User: Which surface of the target does this minibinder cover? The target is a DprA winged helix domain-containing protein from Symbiobacterium thermophilum.

Target: MTADLNAVRLEAALYFQRNPFARETPESLALRLGRPETLVEPALGQLVELQVLERRGRLYRYCRPYVAPAWDEAPSTR

Starting binder: MKLSKEERRRRRRRRIANFFFLVVNAYLGEQLPKKADEITEEDFKETIEKVSGDPEAQKALEKALEEFLKSLQ

Backbone model:
């Protein structure tokens, strides 16, 4: 139940990360991922809440989040 | 020379961290960690462990990570 949604949400996010200019509806993305629209639609909505995606009408597109500089420093601690 | 190399390494680390941030937030679905600078290597390891128990998510992540690393070049 939640595991299926988690997987679909990750797949959608990774798709948009690889294809940052893609614009998808829930229906078109569901076909592309091979996942039911009933999982894809809420997954896309959650990615919008997380500011990974933004919604423009019926289309969703990538809105990559900012990464803070803490990882930008070059510590020797690795 | 040394300025350019150091800046390239810094930018590469930032993109890797941004990818980890994406994976953690997308898989967990809840905002934990809530901020990018609060995401630790431990958070990523925990997410990877959960993903490894989910065959569909693991396959997607492995493919995406491989392609992401190529794009860093």
């Amino acid at each position: 139940m939640t595991a299926d949604l988690n997987a679909v949400r990750l797949e959608a996010a990774l798709y948009f990360q690889r294809n940052p200019f893609a614009r998808e509806t829930p229906e078109s993305l569901a076909l592309r991922l091979g996942r039911p629209e009933t999982l894809v639609e809420p997954a896309l909505g959650q990615l919008v809440e997380l500011q990974v995606l933004e919604r423009r009408g019926r289309l969703y597109r990538y809105c990559r989040p900012y990464v803070a500089p803490a990882w930008d420093e070059a510590p020797s601690t690795r | 020379m040394k300025l350019s190399k150091e800046e390239r390494r810094r930018r590469r680390r930032r993109r890797i961290a941004n990818f980890f941030f994406l994976v953690v937030n997308a898989y967990l679905g809840e905002q934990l960690p809530k901020k990018a600078d609060e995401i630790t290597e431990e958070d990523f390891k925990e997410t990877i462990e959960k993903v490894s128990g989910d065959p569909e998510a693991q396959k997607a992540l492995e493919k995406a990570l491989e392609e992401f690393l190529k794009s860093l070049q």

Model: It covers a helical face bearing the target's Ala7, Leu10 and Leu14, edged by arginines, and reaches along a loop containing Val67, Trp71 and Asp72. All structures and effects here come from computation, not experiment.

User: Is Asn25→Asp in the binder a favourable change?

Model: No, it is predicted to be strongly unfavourable. Asn25, in the first helix, only grazes the target's Arg9 and Leu50. With aspartate, no reliable complex emerges, which such faint contacts do not explain. The starting design remains the parent, the one to beat.

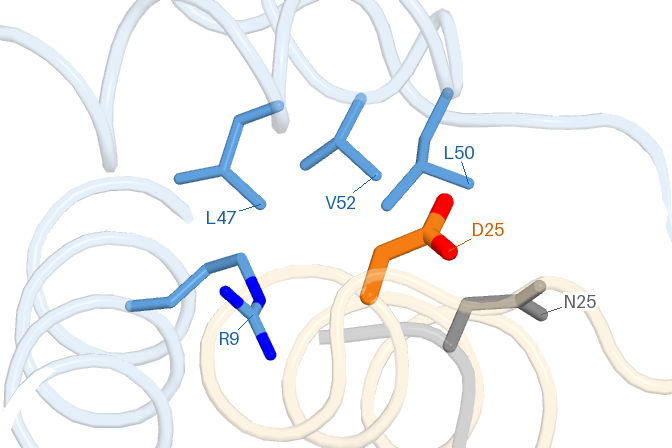
Asn25→Asp laid onto the parent's pose near target Arg9 and Leu50, with the old side chain gray, the new one orange and target residues blue. The close-ups each come from a single predicted structure, whose polar contacts are dashed; the text counts only contacts that most of the models share.

User: Judge Ala36→Asp with Ile39→Val: does binding drop?

Model: No, predicted binding holds steady, and the parent stays. In this binder loop, Asp36 loses alanine's faint contacts, while Val39 gives up isoleucine's packing and backbone hydrogen bond with the target's Trp71. Those contacts may be dispensable, or offset by binder Ala60 settling against target Glu11.

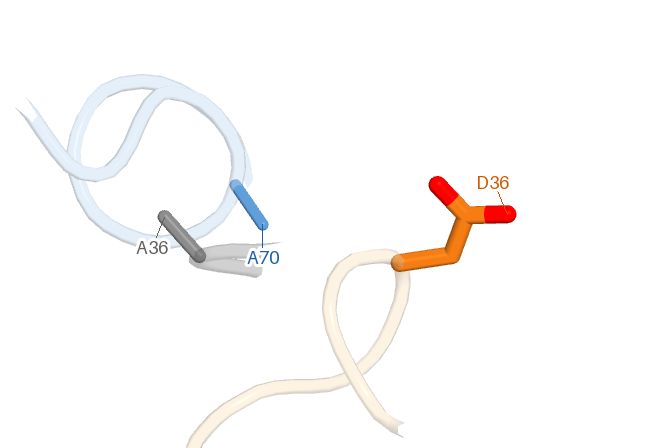
Ala36→Asp near target Ala70, with the old binder laid onto the new pose.

User: Is the effect of Arg11→Glu with Ala60→Ile positive, negative or null?

Model: Positive in the prediction, and this design becomes the parent. Binder position 11, in the first helix, has no lasting contact either way. In the third helix, Ala60 only brushes the target, whereas Ile60 rests against its Ala7, Leu10 and Glu11. The larger hydrophobic side chain plausibly fills a gap, though this pair alone cannot assign credit.

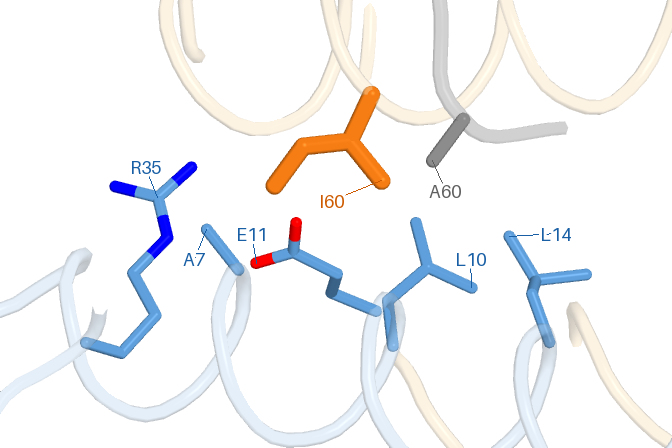
Ala60→Ile among target Ala7, Leu10, Glu11 and Leu14.

User: Is binding worse or better with Glu67→Thr?

Model: Neither; it is computed to be about the same, so Glu67 stays. This third-helix glutamate lies loosely beside the target's Arg18, and threonine packs against that arginine. A negative charge seems optional here.

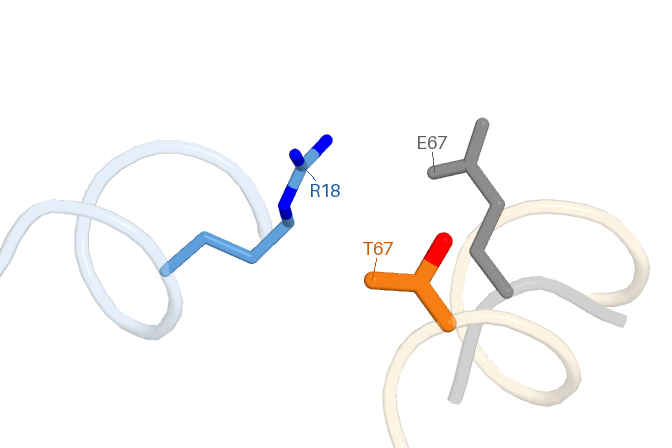
Glu67→Thr beside target Arg18.

User: Would Leu22→Phe with Ile39→Phe be favourable?

Model: No, the pair is predicted to be unfavourable and is dropped. Leu22, in the first helix, nestles among the target's Ala13, Gln17 and Val52. Phenylalanine also reaches Leu14 and Tyr62, but touching more need not mean fitting better. In the binder's loop, Phe39 loses a faint contact with target Trp71, so either substitution could be responsible.

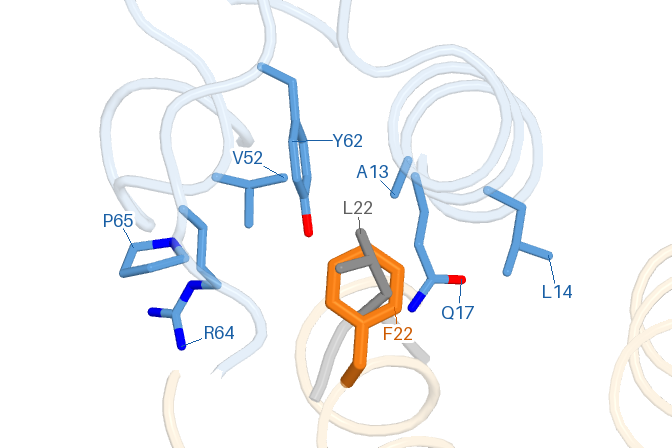
Leu22→Phe among target Ala13, Leu14, Gln17, Val52 and Tyr62.

User: Does binding drop with Asn25→Asp on the current parent?

Model: No, predicted binding climbs, making this the new parent. Where asparagine skims the target's Leu50, aspartate forms a salt bridge with its Arg64. Binder Arg13 also gains packing on target Trp71, and binder Asn18 a hydrogen bond to the backbone of target Val67. Since the same substitution fails in the starting design, the charge pair's benefit apparently depends on the changes at positions 11 and 60.

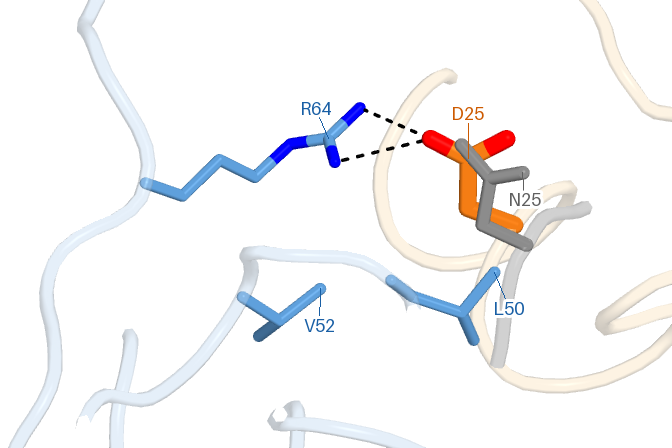
Asn25→Asp near target Leu50, Val52 and Arg64.

User: Is the effect of Ala57→Leu positive, negative or null?

Model: Strongly negative in the prediction, with no dependable docking, so alanine stays. Ala57, in the third helix, sits against the target's Ala7. Two methyl groups allow a close approach that leucine probably obstructs.

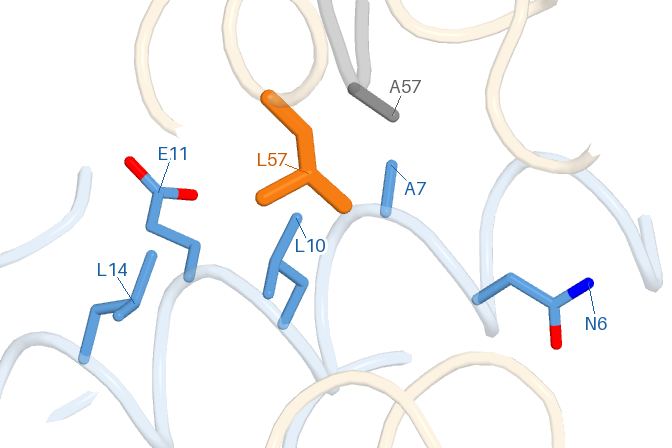
Ala57→Leu laid onto the parent's pose near target Ala7 and Leu10.

User: Is binding worse or better with Glu56→Trp?

Model: Much worse, as modelled, and the parent stands. Glu56, in the third helix, packs on the target's Ala7 and forms a salt bridge with Arg35. Tryptophan only brushes the surface, the binder shifts, and its first helix loses contacts with target Tyr66 and Trp71. Lost charge pairing and added bulk may both contribute.

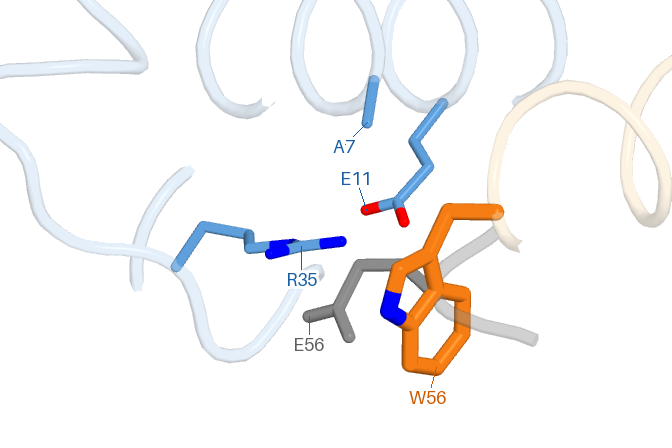
Glu56→Trp near target Ala7, Glu11 and Arg35.

User: Is Ala26→Tyr a favourable change?

Model: No, it is predicted to be highly unfavourable and is discarded. Ala26, in the first helix, touches the target's Leu10 while its backbone hydrogen-bonds to Arg9. The variant finds no convincing placement, suggesting there is no room for a ring.

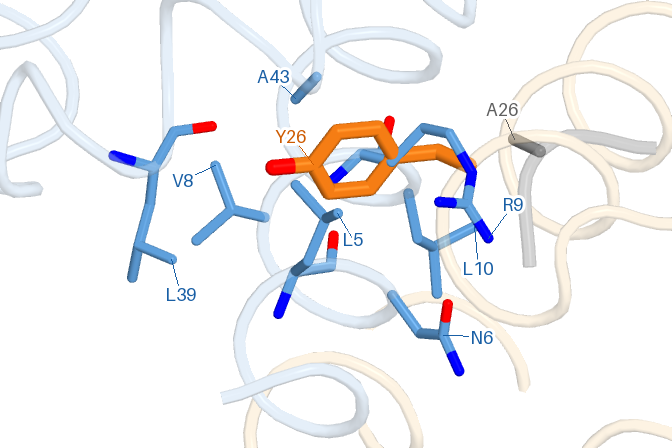
Ala26→Tyr laid onto the parent's pose near target Arg9 and Leu10.

User: Judge Phe21→Asn with Tyr27→Leu: does binding drop?

Model: Yes, predicted binding drops sharply, so neither is kept. Both sit in the first helix. Asn21 loses phenylalanine's packing on the target's Pro69. Leu27 retains tyrosine's contacts with target Arg9 and Leu10 but no longer reaches Asn6. Losing either aromatic surface could account for the decline.

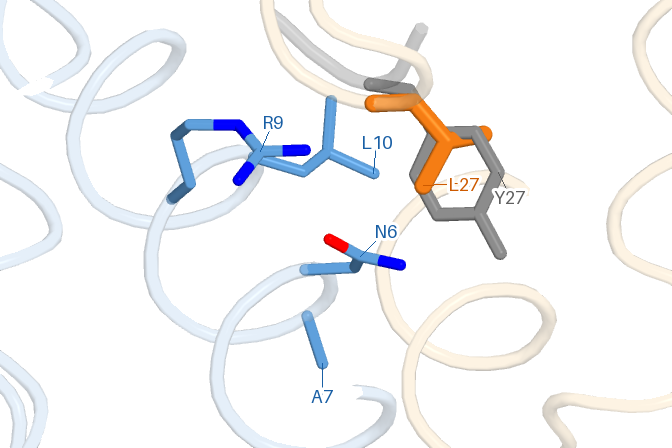
Tyr27→Leu near target Asn6, Arg9 and Leu10.

User: What is the effect of Tyr27→Asn alone?

Model: It is computed to be strongly negative, leaving no trustworthy complex, and tyrosine stays. A small polar amide probably cannot replace the ring's packing over the target's Asn6 and Leu10.

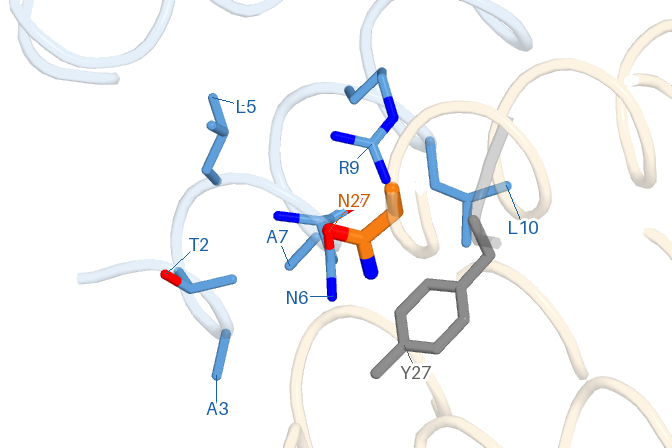
Tyr27→Asn laid onto the parent's pose near target Asn6, Arg9 and Leu10.

User: Is binding worse or better when the binder reverts with Glu11→Arg?

Model: Neither; predicted binding is essentially unchanged, and the parent keeps glutamate. Here Glu11 hydrogen-bonds to the target's Tyr66, which arginine merely grazes. That bond seems to add little, pointing to Ile60 as the likelier source of the earlier paired gain.

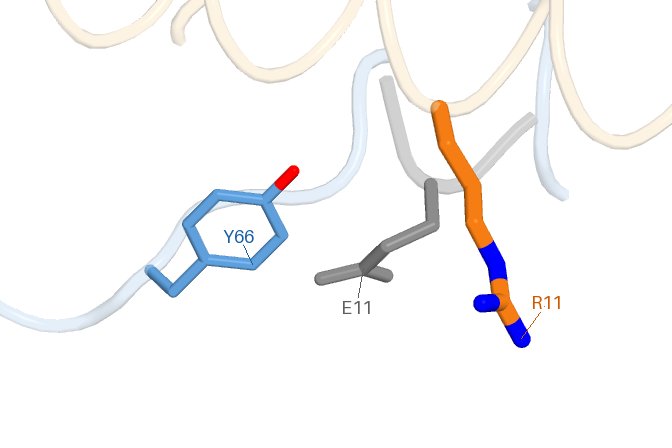
Glu11→Arg beside target Tyr66.

User: Would Leu22→Gln be favourable?

Model: No, it is predicted to be very unfavourable, with no reliable binding arrangement, so leucine stays. In this parent, Leu22 is surrounded by the target's Ala13, Leu14, Gln17, Val52 and Arg64. Burying a polar amide in that partly greasy hollow is probably costly.

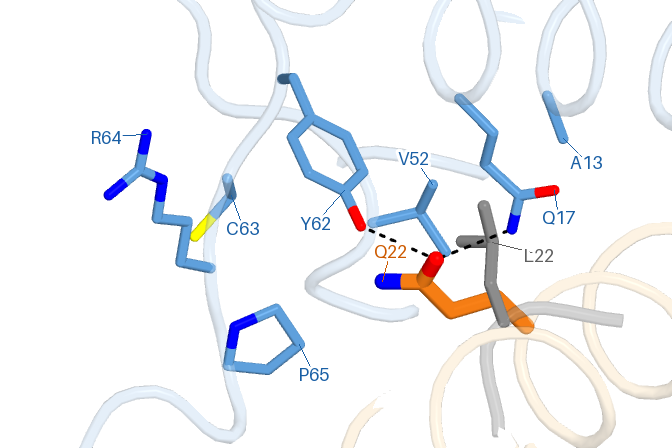
Leu22→Gln near target Ala13, Gln17, Val52 and Arg64.

User: Does binding drop with Tyr27→Trp plus Ser71→Asn?

Model: Yes, steeply in the prediction, and both are set aside. No credible docking remains. Ser71, in the third helix, hardly meets the target's Arg18, so the bulkier ring against target Asn6 and Leu10 is the likelier cause, though it is not isolated.

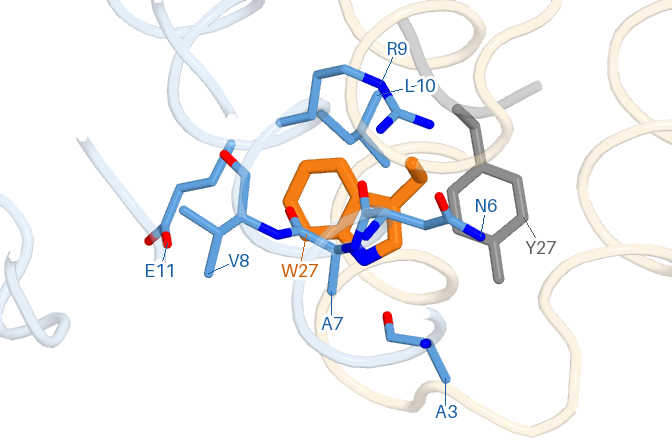
Tyr27→Trp laid onto the parent's pose near target Asn6, Arg9 and Leu10.

User: Is the effect of Phe19→Met with Glu67→Met positive, negative or null?

Model: Strongly negative, as modelled, with no dependable complex, and the parent stays. Phe19, in the first helix, rests on the target's Leu14, and flexible methionine may replace that ring poorly. Glu67 only skims target Arg18 and tolerates threonine, so suspicion falls on position 19, without proof.

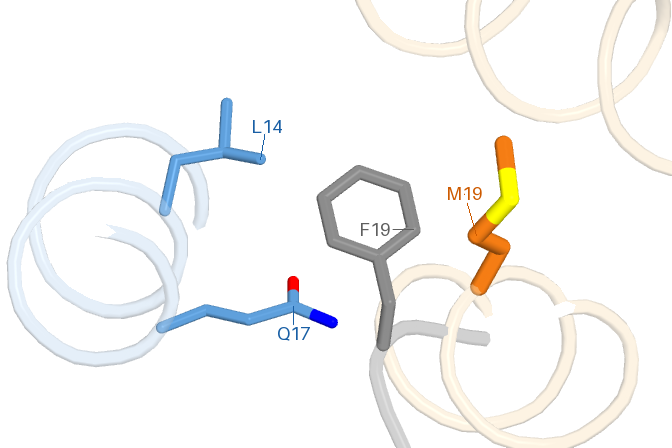
Phe19→Met beside target Leu14 and Gln17.

User: Is binding worse or better with Arg14→Lys?

Model: Neither; the prediction is about level, and arginine stays. Arg14, in the first helix, packs on the target's Tyr66 and forms a salt bridge with Asp72. Lysine loses the bridge but lies along target Tyr66, Ala68, Pro69 and Asp72, which may compensate.

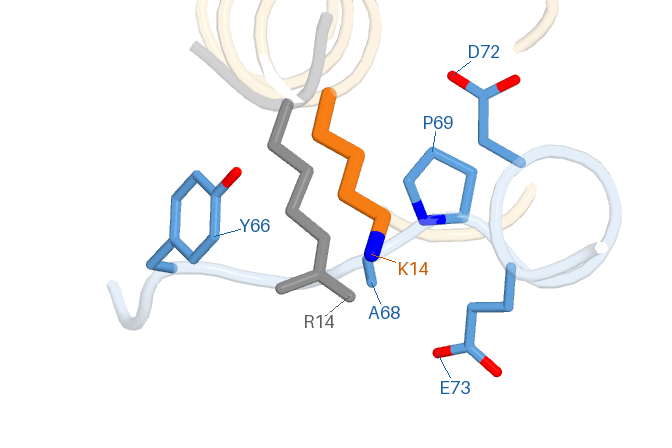
Arg14→Lys near target Tyr66, Ala68, Pro69 and Asp72.

User: Is Asp37→Phe a favourable change?

Model: Yes, it is predicted to be favourable and gives the new parent. In the binder's loop, aspartate grazes the target's Val67 and Ala70, and phenylalanine grazes only Val67. Binder Phe21 gains packing on Val67, but it does so in neutral designs too, so the contacts leave this gain unexplained.

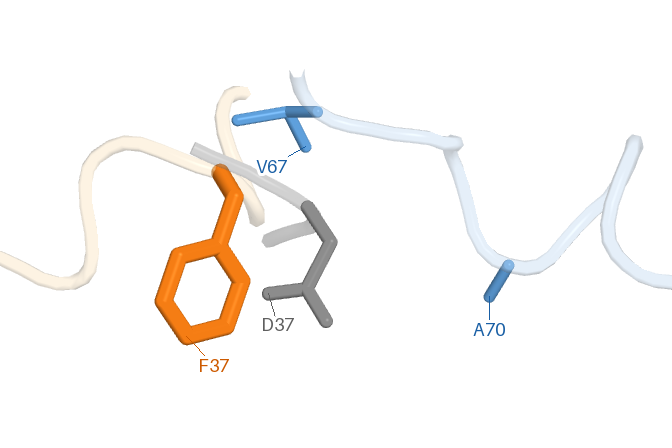
Asp37→Phe near target Val67 and Ala70.

User: Judge Ala57→Leu on this parent: does binding drop?

Model: Yes, predicted binding again falls sharply, with no reliable docking, and alanine stays. The space against the target's Ala7 still appears too tight for leucine.

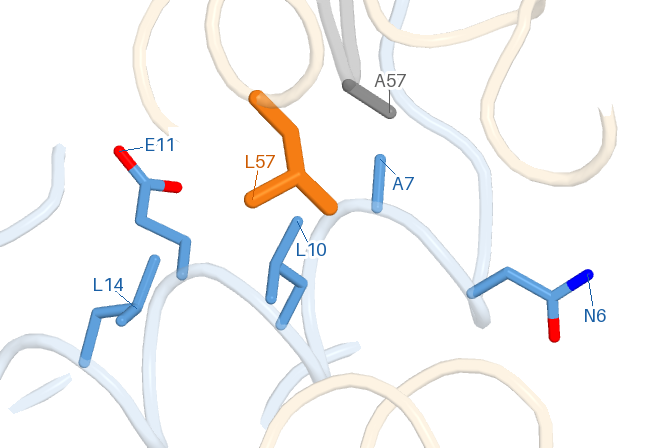
Ala57→Leu laid onto the parent's pose near target Ala7 and Leu10.

User: Which design is best overall?

Model: The one carrying Arg11→Glu, Asn25→Asp, Asp37→Phe and Ala60→Ile. It is predicted to bind far better than the start, with a confidently modelled interface.

Final binder: MKLSKEERRRERRRRIANFFFLVVDAYLGEQLPKKAFEITEEDFKETIEKVSGDPEAQKILEKALEEFLKSLQ

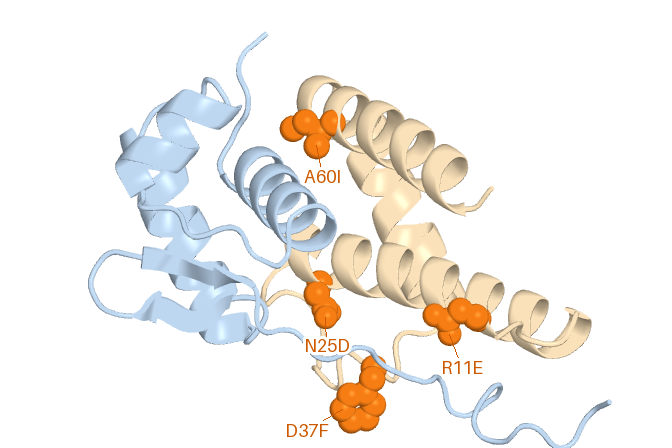
The whole final complex, with the target pale blue, the binder pale orange and side chains that differ from the start as orange spheres.

User: What does this target want from a binder?

Model: The predictions favour closely fitted hydrophobic cover on its helical face. That means binder Leu22 in the hollow by target Ala13 and Val52, Tyr27 over target Asn6 and Leu10, and probably Ile60 and Phe19 along the same face. Binder positions 26 and 57 appear to need something as small as alanine.

At the edges, they favour binder Glu56 opposite target Arg35 and, once the rest of the interface supports it, binder Asp25 opposite target Arg64. Binder Phe37 helps for unclear reasons, Phe21 may matter against the target's loop, and positions 11, 14 and 67 tolerate some change. The things to avoid are bulk at binder positions 26, 56 and 57, and polar amides in place of Leu22 or Tyr27.